# Side-chain swaps in a minibinder for a YgjP-like metallopeptidase

The starting design is a 94-residue minibinder that lays its third strand alongside a strand of the target, backbone to backbone, while nearby side chains reach the target's helices. The target is a YgjP-like metallopeptidase domain-containing protein from Coriobacteriales.

Target sequence: MDSTSYTLYVRCGDERLGAVPVCVTRKLVRNLNLRVRGDGSVVASVPWRTSRARAQEFLDAHAGWIAERVSRKAERQVESREAAPSPAYALWGCEHRTADGHTPTAAELDELWRREVERALPGVIARMEPLVGAHASSWQLRAMSSRWGSCTPARGSIRINVRLAAYPPECLDYVVAHELAHLIEPSHNARFHAIVARAIGNERAIRARLRQPPATA

Starting binder sequence: EILTGEVDVPDSVLPPDAELKRISGYLMNADGEILSAFDVVEYKSKDGNKVTFEIDVEDPSDKYAFLITEFVVKKDGKTEVIKIKNPLTVELVN

Modelled complex:
Amino acid sequence: MDSTSYTLYVRCGDERLGAVPVCVTRKLVRNLNLRVRGDGSVVASVPWRTSRARAQEFLDAHAGWIAERVSRKAERQVESREAAPSPAYALWGCEHRTADGHTPTAAELDELWRREVERALPGVIARMEPLVGAHASSWQLRAMSSRWGSCTPARGSIRINVRLAAYPPECLDYVVAHELAHLIEPSHNARFHAIVARAIGNERAIRARLRQPPATA
Amino acid sequence: EILTGEVDVPDSVLPPDAELKRISGYLMNADGEILSAFDVVEYKSKDGNKVTFEIDVEDPSDKYAFLITEFVVKKDGKTEVIKIKNPLTVELVN
């Protein structure tokens, strides 16, 4: 069984770019799809039965568009770094800069974000618990690498990722409502989403936002 | 998420004795930004030259258009690529 993902290279005729790597993934889709991500990486999705040769042909047919997009992304990254007069960090979905030009370490950012969530969380809890119809016995703040929050229903305890303070405030609202809903319904089924909907009117949009970088470039 | 587009393929591109093999184009958002390139090789339905197709998008809350730039047809065993100088704009729905 071949890998579901593989790398192909596209020569775009631009000497500055050379051969552009493209990550091709086989999926249950009907169409070949090609896009350039925000970090400049190039990805494609192809139907399961698509040969490597057909995938290569698709990429080559769009080489000019690939070159244009990759060049534009690279130029924006350089301009952003050179134009930034002082270090930046994300707070509540906005770009902020340190007053003294100090570049915050990862630990300093986590502590800043922890303080921000500590300040915001009591108000968010007071709004969300009545709307969801659930009450948590305890709340813990953690810097978490793989999830935005967790719920231990047997203990009535909820953990919240401090890094939510980098995102727009509605993201914290959503995660709080989401974890509170697990006190009622452990599974992500129709009932769970109906409970979240009592408090959050735009769940899909917020979930999509959480998959993006905290501050939009 | 799956959005639907519908196009009347011009008779000059798809005469009655030809087979439509591919529609190629670009996904554009409401701000005019080109997000991705697509080769459409399977269709939801086809009634004469009226073709319905599906495009997979990541953010269904936005509005999208599909800009068709190229058709590929097969006639008499020969495959032809037909590039359109003025892209056909198809609004995507659902």
């Amino acid at each position: 069984m071949d890998s579901t993902s593989y790398t192909l290279y596209v020569r775009c005729g631009d000497e500055r770019l050379g051969a552009v790597p493209v990550c091709v993934t086989r999926k249950l889709v009907r169409n070949l799809n090609l896009r350039v991500r925000g970090d400049g990486s190039v990805v494609a999705s192809v139907p399961w039965r698509t040969s490597r040769a057909r995938a290569q042909e698709f990429l080559d047919a769009h080489a000019g568009w690939i070159a244009e997009r990759v060049s534009r992304k690279a130029e924006r990254q350089v301009e952003s770094r050179e134009a930034a007069p002082s270090p930046a960090y994300a707070l509540w979905g906005c770009e902020h800069r340190t007053a003294d030009g100090h570049t915050p370490t990862a630990a300093e950012l986590d502590e800043l974000w922890r303080r921000e969530v500590e300040r915001a969380l009591p108000g968010v809890i007071a709004r969300m618990e009545p709307l969801v119809g659930a009450h948590a016995s305890s709340w813990q703040l953690r810097a978490m690498s793989s999830r935005w929050g967790s719920c231990t229903p047997a203990r009535g305890s909820i953990r919240i990722n401090v890094r939510l303070a980098a995102y727009p405030p509605e993201c914290l609202d959503y995660v709080v409502a989401h974890e509170l809903a697990h006190l009622i319904e452990p599974s992500h089924n129709a009932r769970f989403h109906a409970i979240v909907a009592r408090a959050i009117g735009n769940e899909r949009a917020i979930r999509a936002r959480l998959r993006q970088p905290p501050a939009t470039a | 998420e799956i959005l639907t587009g519908e196009v009347d393929v011009p008779d000059s591109v798809l005469p009655p004795d030809a087979e439509l093999k591919r529609i190629s184009g670009y996904l554009m958002n409401a701000d005019g930004e080109i997000l991705s390139a697509f080769d459409v090789v399977e269709y939801k339905s086809k009634d004469g030259n009226k073709v319905t197709f599906e495009i997979d998008v990541e953010d269904p809350s936005d509005k999208y258009a599909f800009l068709i730039t190229e058709f590929v047809v097969k006639k008499d065993g020969k495959t032809e690529v037909i590039k359109i100088k003025n892209p056909l704009t198809v609004e995507l729905v659902n």

Every structure and every verdict on binding here comes from computation, not from experiment.

Binder Ala37 and Asp39 make the backbone hydrogen bonds, to target Leu34 and Leu32 respectively. Binder Tyr26 and Ile34 rest against target Trp65, while binder Glu54 and Glu58 form salt bridges with target Arg30 and Arg35. Each step makes one swap in the working design, the best variant so far, and is compared with it.

## The paired strand and its neighbour

What happens when D39K reverses a charge on the binder's third strand?

Computed binding goes down sharply. Besides pairing its backbone, binder Asp39 lies against target Leu32 and Phe58, forms a salt bridge with Arg54 and hydrogen-bonds to His62. With lysine, no reliable bound arrangement emerges, plausibly because a positive side chain now faces the arginine.

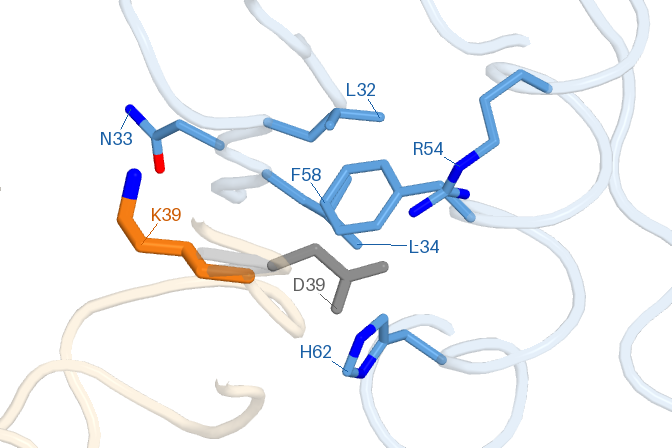
D39K is overlaid on the earlier pose, with the old side chain gray, the new one orange, and target residues including Leu32, Arg54, Phe58 and His62 blue. Only one of the repeated predictions is pictured each time, with dashes for its possible hydrogen bonds; the description keeps to bonds found in a majority of the models.

How does D39M, an uncharged replacement, fare at the same position?

It underperforms in silico by a wide margin, again without a dependable pose. Methionine could in principle suit target Leu32 and Phe58, but it cannot replace the salt bridge to Arg54 and is a poor hydrogen-bond partner for His62. Hydrophobic contact alone seems insufficient here.

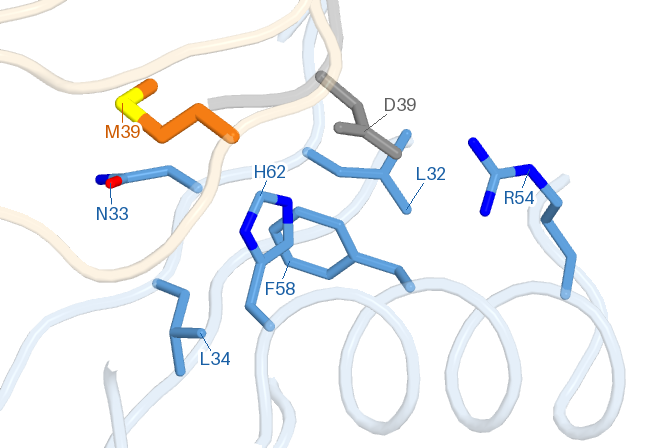
D39M is laid onto the earlier pose beside target Leu32, Arg54, Phe58 and His62.

What does A37S do by adding a hydroxyl two places earlier on the strand?

This small swap sends computed binding far down. The methyl group of binder Ala37 sits against target Leu34 and His62, whereas the serine variant cannot be placed with confidence. A likely cost is taking a hydroxyl out of water without adequate compensation.

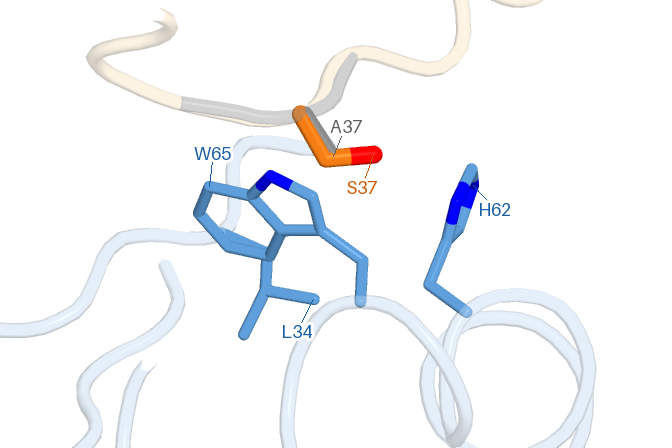
A37S is superimposed on the earlier pose near target Leu34, His62 and Trp65.

How does the design respond to R22A, on its second strand?

Computed binding stays about level. Binder Arg22 lies close to the like-charged target Arg54, which alanine only grazes. The pose shifts, and target His62 gains a hydrogen bond from binder Ser24 and packing from binder Tyr26. Neither these contacts nor the removal of a possible repulsion yields a net benefit, so the start remains the working design.

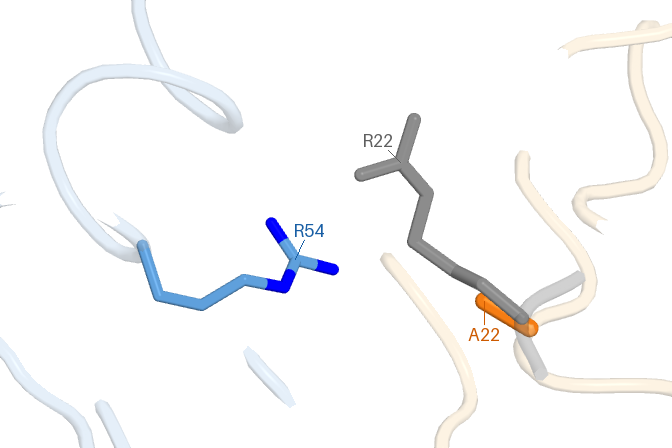
R22A appears beside target Arg54, with the old binder laid onto the new pose.

What follows when F38I trades an aromatic ring on the third strand for a branched side chain?

The variant outperforms the start in silico and becomes the working design. Binder Phe38 touches target Asn33, while isoleucine reaches both Asn31 and Asn33. Elsewhere, binder Arg22 gains a salt bridge to target Glu57 and binder Ser36 a hydrogen bond to target Asn33, though binder Val40 leaves target Asn31. Isoleucine branches near the backbone and favors strands, so it may steady the pairing as well as fit the surface.

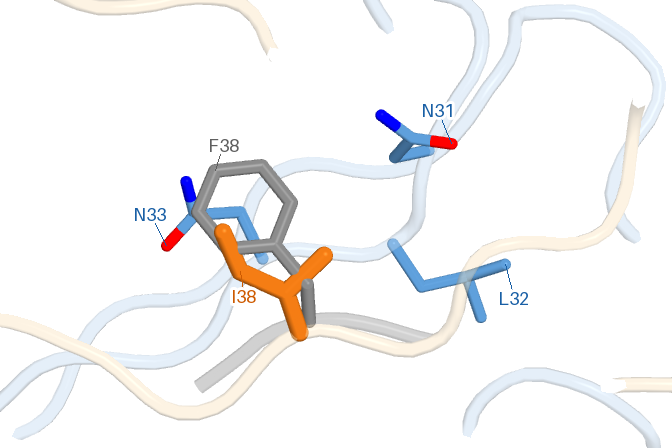
F38I is shown with target Asn31, Leu32 and Asn33, the old binder overlaid on the new pose.

## The fifth strand and the centre of the interface

What is the effect of D56E, which lengthens an acid on the fifth strand?

The variant ties with the working design in silico and is set aside. Binder Asp56 only skims target Val29, Arg30 and Asn31, and glutamate skims just Val29. Binder Glu42 gains contact with target Arg30. Keeping the same charge at so loose a contact probably changes little.

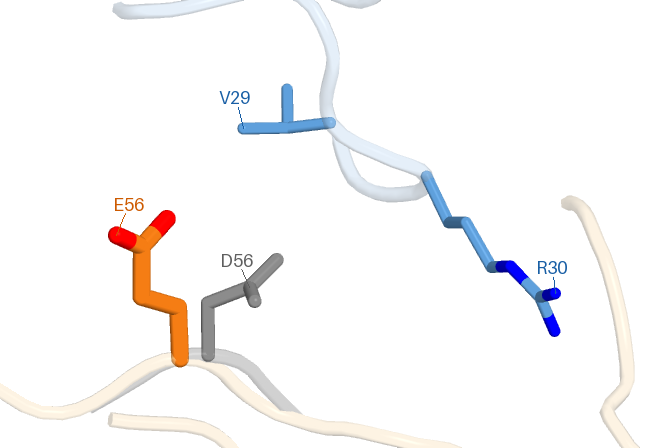
D56E is drawn next to target Val29 and Arg30.

And what of I55M, one position earlier?

Computed binding is essentially unchanged. Binder Ile55 hardly reaches target Asn31, and the more flexible methionine does no more, so the target appears to sense little difference. Isoleucine stays.

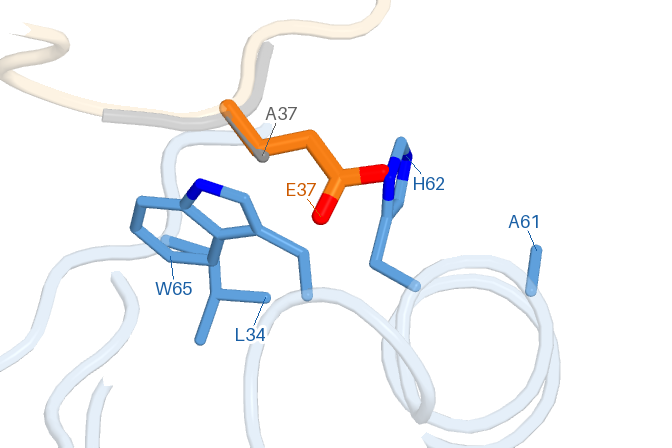
I55M is shown alongside target Asn31.

Back on the third strand, how does A37E turn out?

It underperforms heavily in silico. In the working design, binder Ala37 nestles among target Leu34, His62 and Trp65. Glutamate leaves no trustworthy pose to inspect, but a charged group is presumably costly to bury among these aliphatic and aromatic side chains.

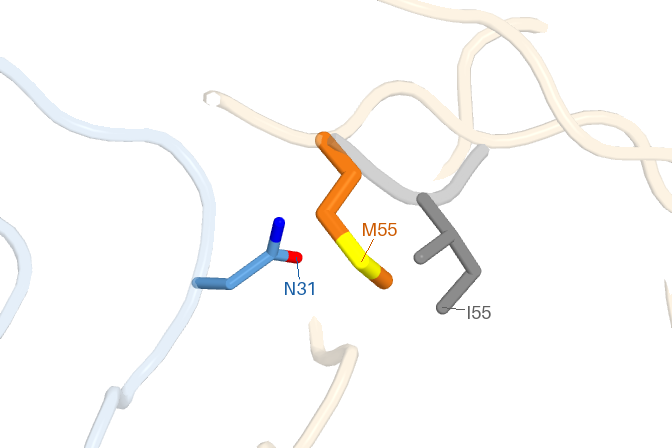
A37E is overlaid on the earlier pose among target Leu34, Ala61, His62 and Trp65.

Where does A37T, polar but uncharged, leave the design?

Computed binding goes down steeply. Threonine keeps alanine's backbone bond to target Leu34 and its contacts with Leu34, His62 and Trp65, and even adds a hydrogen bond to His62. Binder Glu42 gains a salt bridge to target Arg30 and binder Asp56 meets target Val29, while binder Arg22 loses target Glu57. These contacts do not explain so large a drop, although the parallel with serine suggests that the site disfavors a hydroxyl.

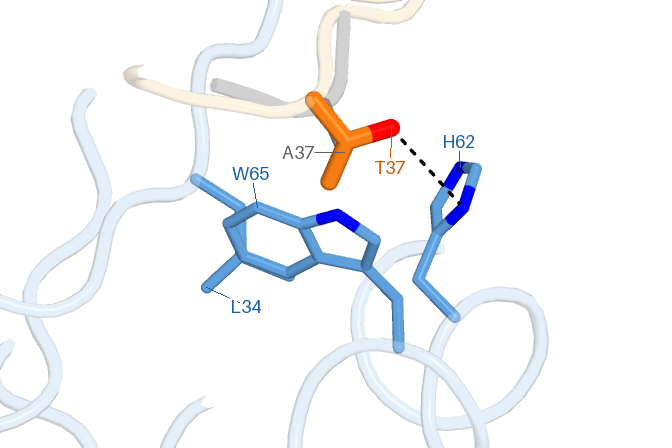
A37T is seen among target Leu34, His62 and Trp65.

What changes when D39H puts a ring in place of the third strand's acid?

The swap underperforms the working design in silico. Histidine retains the backbone pairing, the packing against target Leu32 and Phe58 and the hydrogen bond to His62, but it offers Arg54 a hydrogen bond instead of a salt bridge. The binder also shifts, separating its Arg22 from target Glu57 and its Ala37 from target Trp65. The missing negative charge is a likely cause.

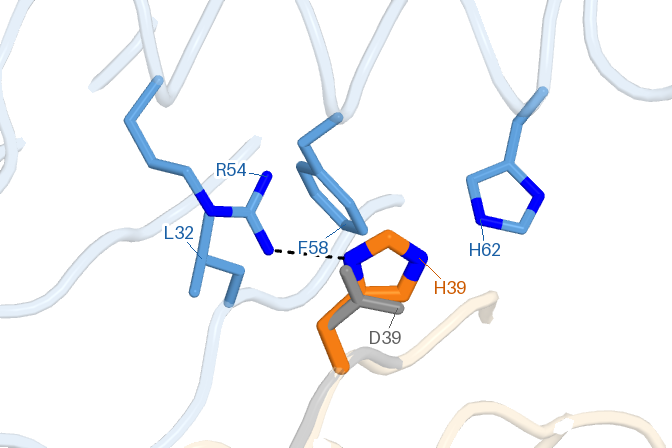
D39H is shown with target Leu32, Arg54, Phe58 and His62, the old binder laid onto the new pose.

How does A37L, a larger nonpolar side chain, compare?

Computed binding holds about steady. Leucine keeps the backbone bond to target Leu34 and leans on His62 and Trp65, but no longer packs against Leu34. Binder Asp56 gains contacts with target Val29 and Arg30, whereas binder Ile34 loses target Trp65 and Arg69, and binder Arg22 loses target Glu57. Extra bulk seems tolerable, with gains and losses perhaps cancelling.

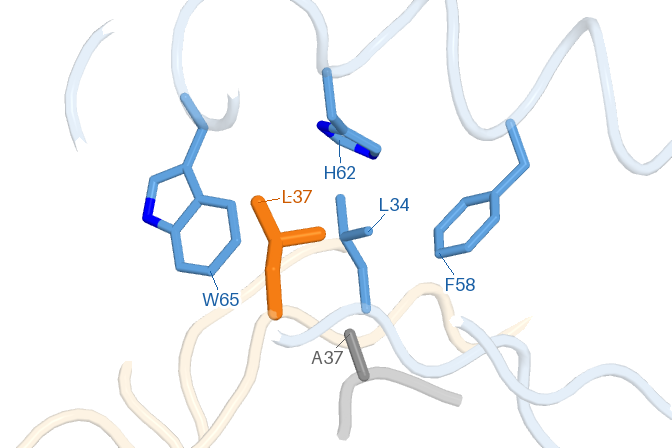
A37L is drawn with target Leu34, Phe58, His62 and Trp65.

What about A37M, with its unbranched chain?

This step also comes out even in silico, and alanine stays. Methionine preserves the backbone bond and the contacts with target Leu34, His62 and Trp65. Binder Asp56 reaches target Val29, but binder Ile34 parts from target Trp65 and binder Arg22 from target Glu57. Across the swaps at position 37, polarity appears to matter more than size.

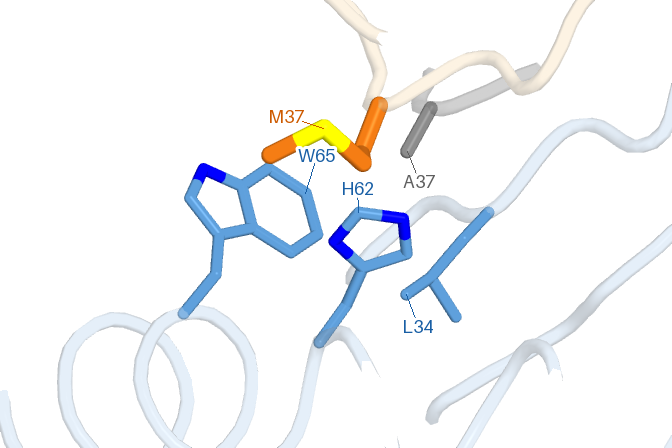
A37M sits beside target Leu34, His62 and Trp65.

What comes of D39N, which turns the acid into an amide?

Computed binding goes down. Asparagine still pairs with target Leu32 and lies against Leu32 and Phe58, but the salt bridge to Arg54 and the hydrogen bond to His62 disappear. Binder Arg22 also moves away from target Arg54 and Glu57. Since asparagine is nearly the shape of aspartate, this is the clearest sign that the carboxylate itself matters.

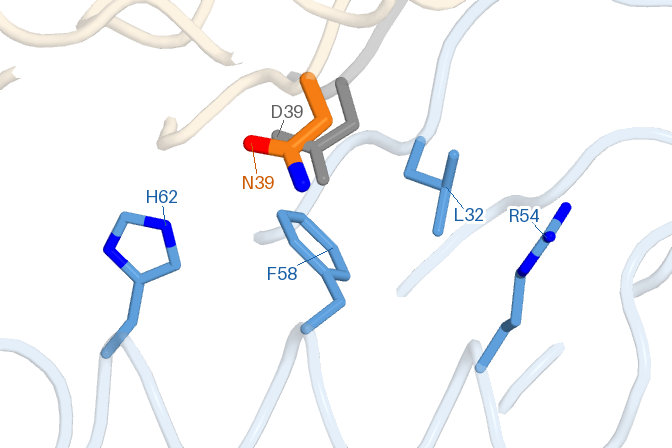
D39N is pictured with target Leu32, Arg54, Phe58 and His62.

## The rim and the loops

How does E54N, a change from acid to amide on the fifth strand, play out?

It roughly matches the working design in silico and is not kept. Binder Glu54 lies along target Arg30 and forms a salt bridge with it. Asparagine gives up both contacts and keeps only the backbone hydrogen bond to target Asn31. This bridge seems dispensable, perhaps because water readily substitutes for it around a loop arginine.

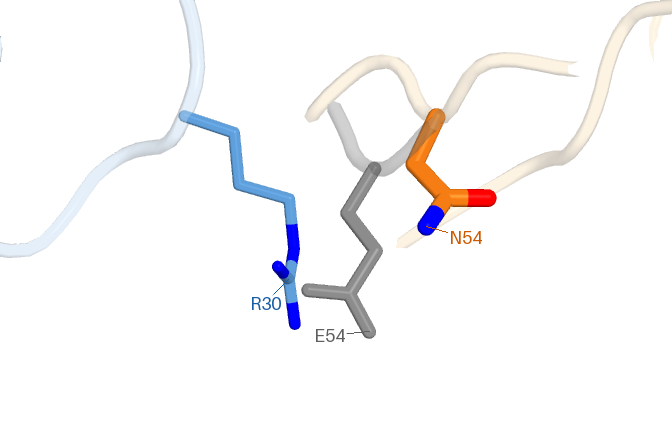
E54N is shown next to target Arg30.

What does S36N bring to the third strand?

There is no appreciable change in computed binding, so serine remains. Binder Ser36 hydrogen-bonds to target Asn33, and asparagine does the same while adding some packing against it. Either small polar residue appears able to fill the role.

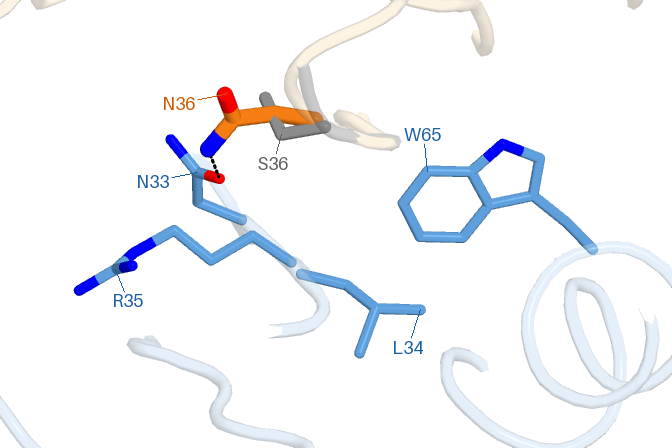
S36N appears with target Asn33, Leu34, Arg35 and Trp65, the old binder superimposed on the new pose.

What happens when V41A trims a side chain in the loop after that strand?

The two designs perform about equally in silico, and valine is retained. Binder Val41 rests on target Leu32, while alanine merely brushes Asn31. The pose shifts and binder Asp56 gains a hydrogen bond to the backbone of target Arg30. Valine's contact is apparently either minor or offset by that adjustment.

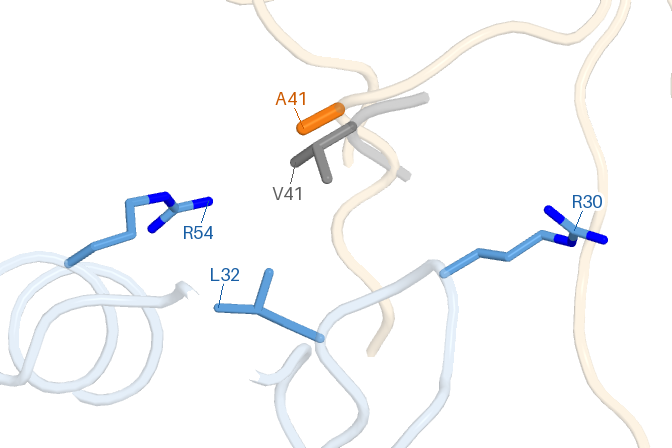
V41A is drawn near target Arg30, Leu32 and Arg54.

How does D62A, in another binder loop, affect the design?

The variant underperforms in silico. Binder Asp62 forms a salt bridge with target Arg147, whereas alanine finds no consistent partner. The binder repositions, its Ile55 replacing its Ile38 against target Asn31 and its Asp56 engaging target Val29 and Arg30. The lost charge pair may account for the decline, though the shift could also contribute.

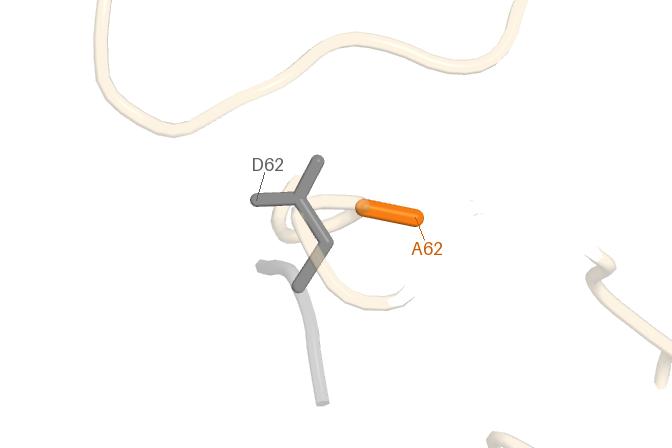
D62A is shown with the old binder laid onto the new pose and no target residue near enough to draw.

What results when V41D places an acid in the loop after the third strand?

Computed binding goes up, and the swap joins the working design. Valine's contact with target Leu32 gives way to a salt bridge with target Arg54, which now pairs with both binder Asp39 and Asp41. Binder Ile2 also meets target Arg30, and binder Asp56 touches target Val29 and hydrogen-bonds to the Arg30 backbone. V41A gains that same hydrogen bond without benefit, which points to the new charge pair as the likelier reason.

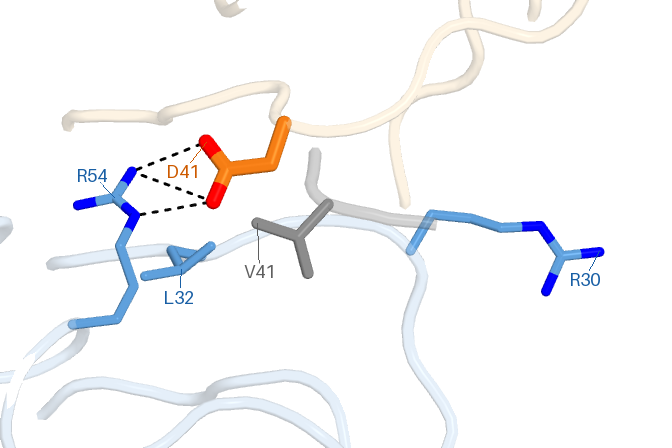
V41D is seen with target Arg30, Leu32 and Arg54.

## The whole interface

The best design overall carries F38I and V41D. It far outperforms the start in silico, and its interface is predicted with confidence.

Final binder sequence: EILTGEVDVPDSVLPPDAELKRISGYLMNADGEILSAIDVDEYKSKDGNKVTFEIDVEDPSDKYAFLITEFVVKKDGKTEVIKIKNPLTVELVN

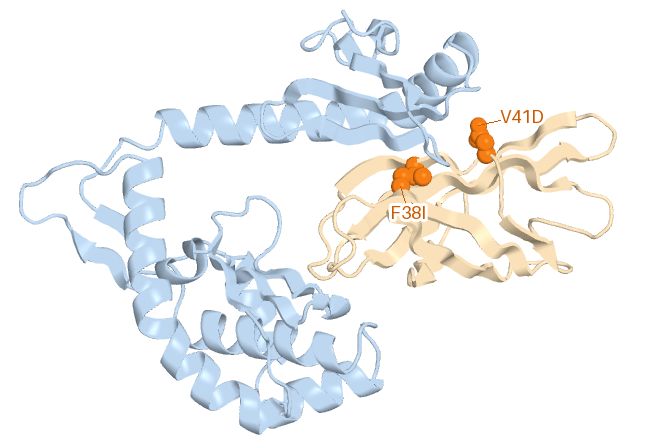
The whole complex shows the target in pale blue and the binder in pale orange, with the side chains changed by F38I and V41D as orange spheres.

The predictions favor a binder that pairs a strand with target Leu32 and Leu34, with binder positions 37 to 39 carrying the centre of the interface. Position 37 needs a nonpolar side chain facing target Leu34, His62 and Trp65: alanine is enough, and leucine or methionine does about as well. Position 38 prefers isoleucine to phenylalanine beside target Asn31 and Asn33. Position 39 calls for aspartate, which serves both target Arg54 and His62, and a second aspartate at position 41 engages the same arginine. Binder Asp62 is also worth keeping, although its bridge to target Arg147 is not among the final model's contacts.

Binder positions 22, 36, 54, 55 and 56 each tolerate the one swap tried there. What the predictions advise against is a hydroxyl or an acid at position 37 and any loss of the negative charge at position 39, above all to lysine or methionine.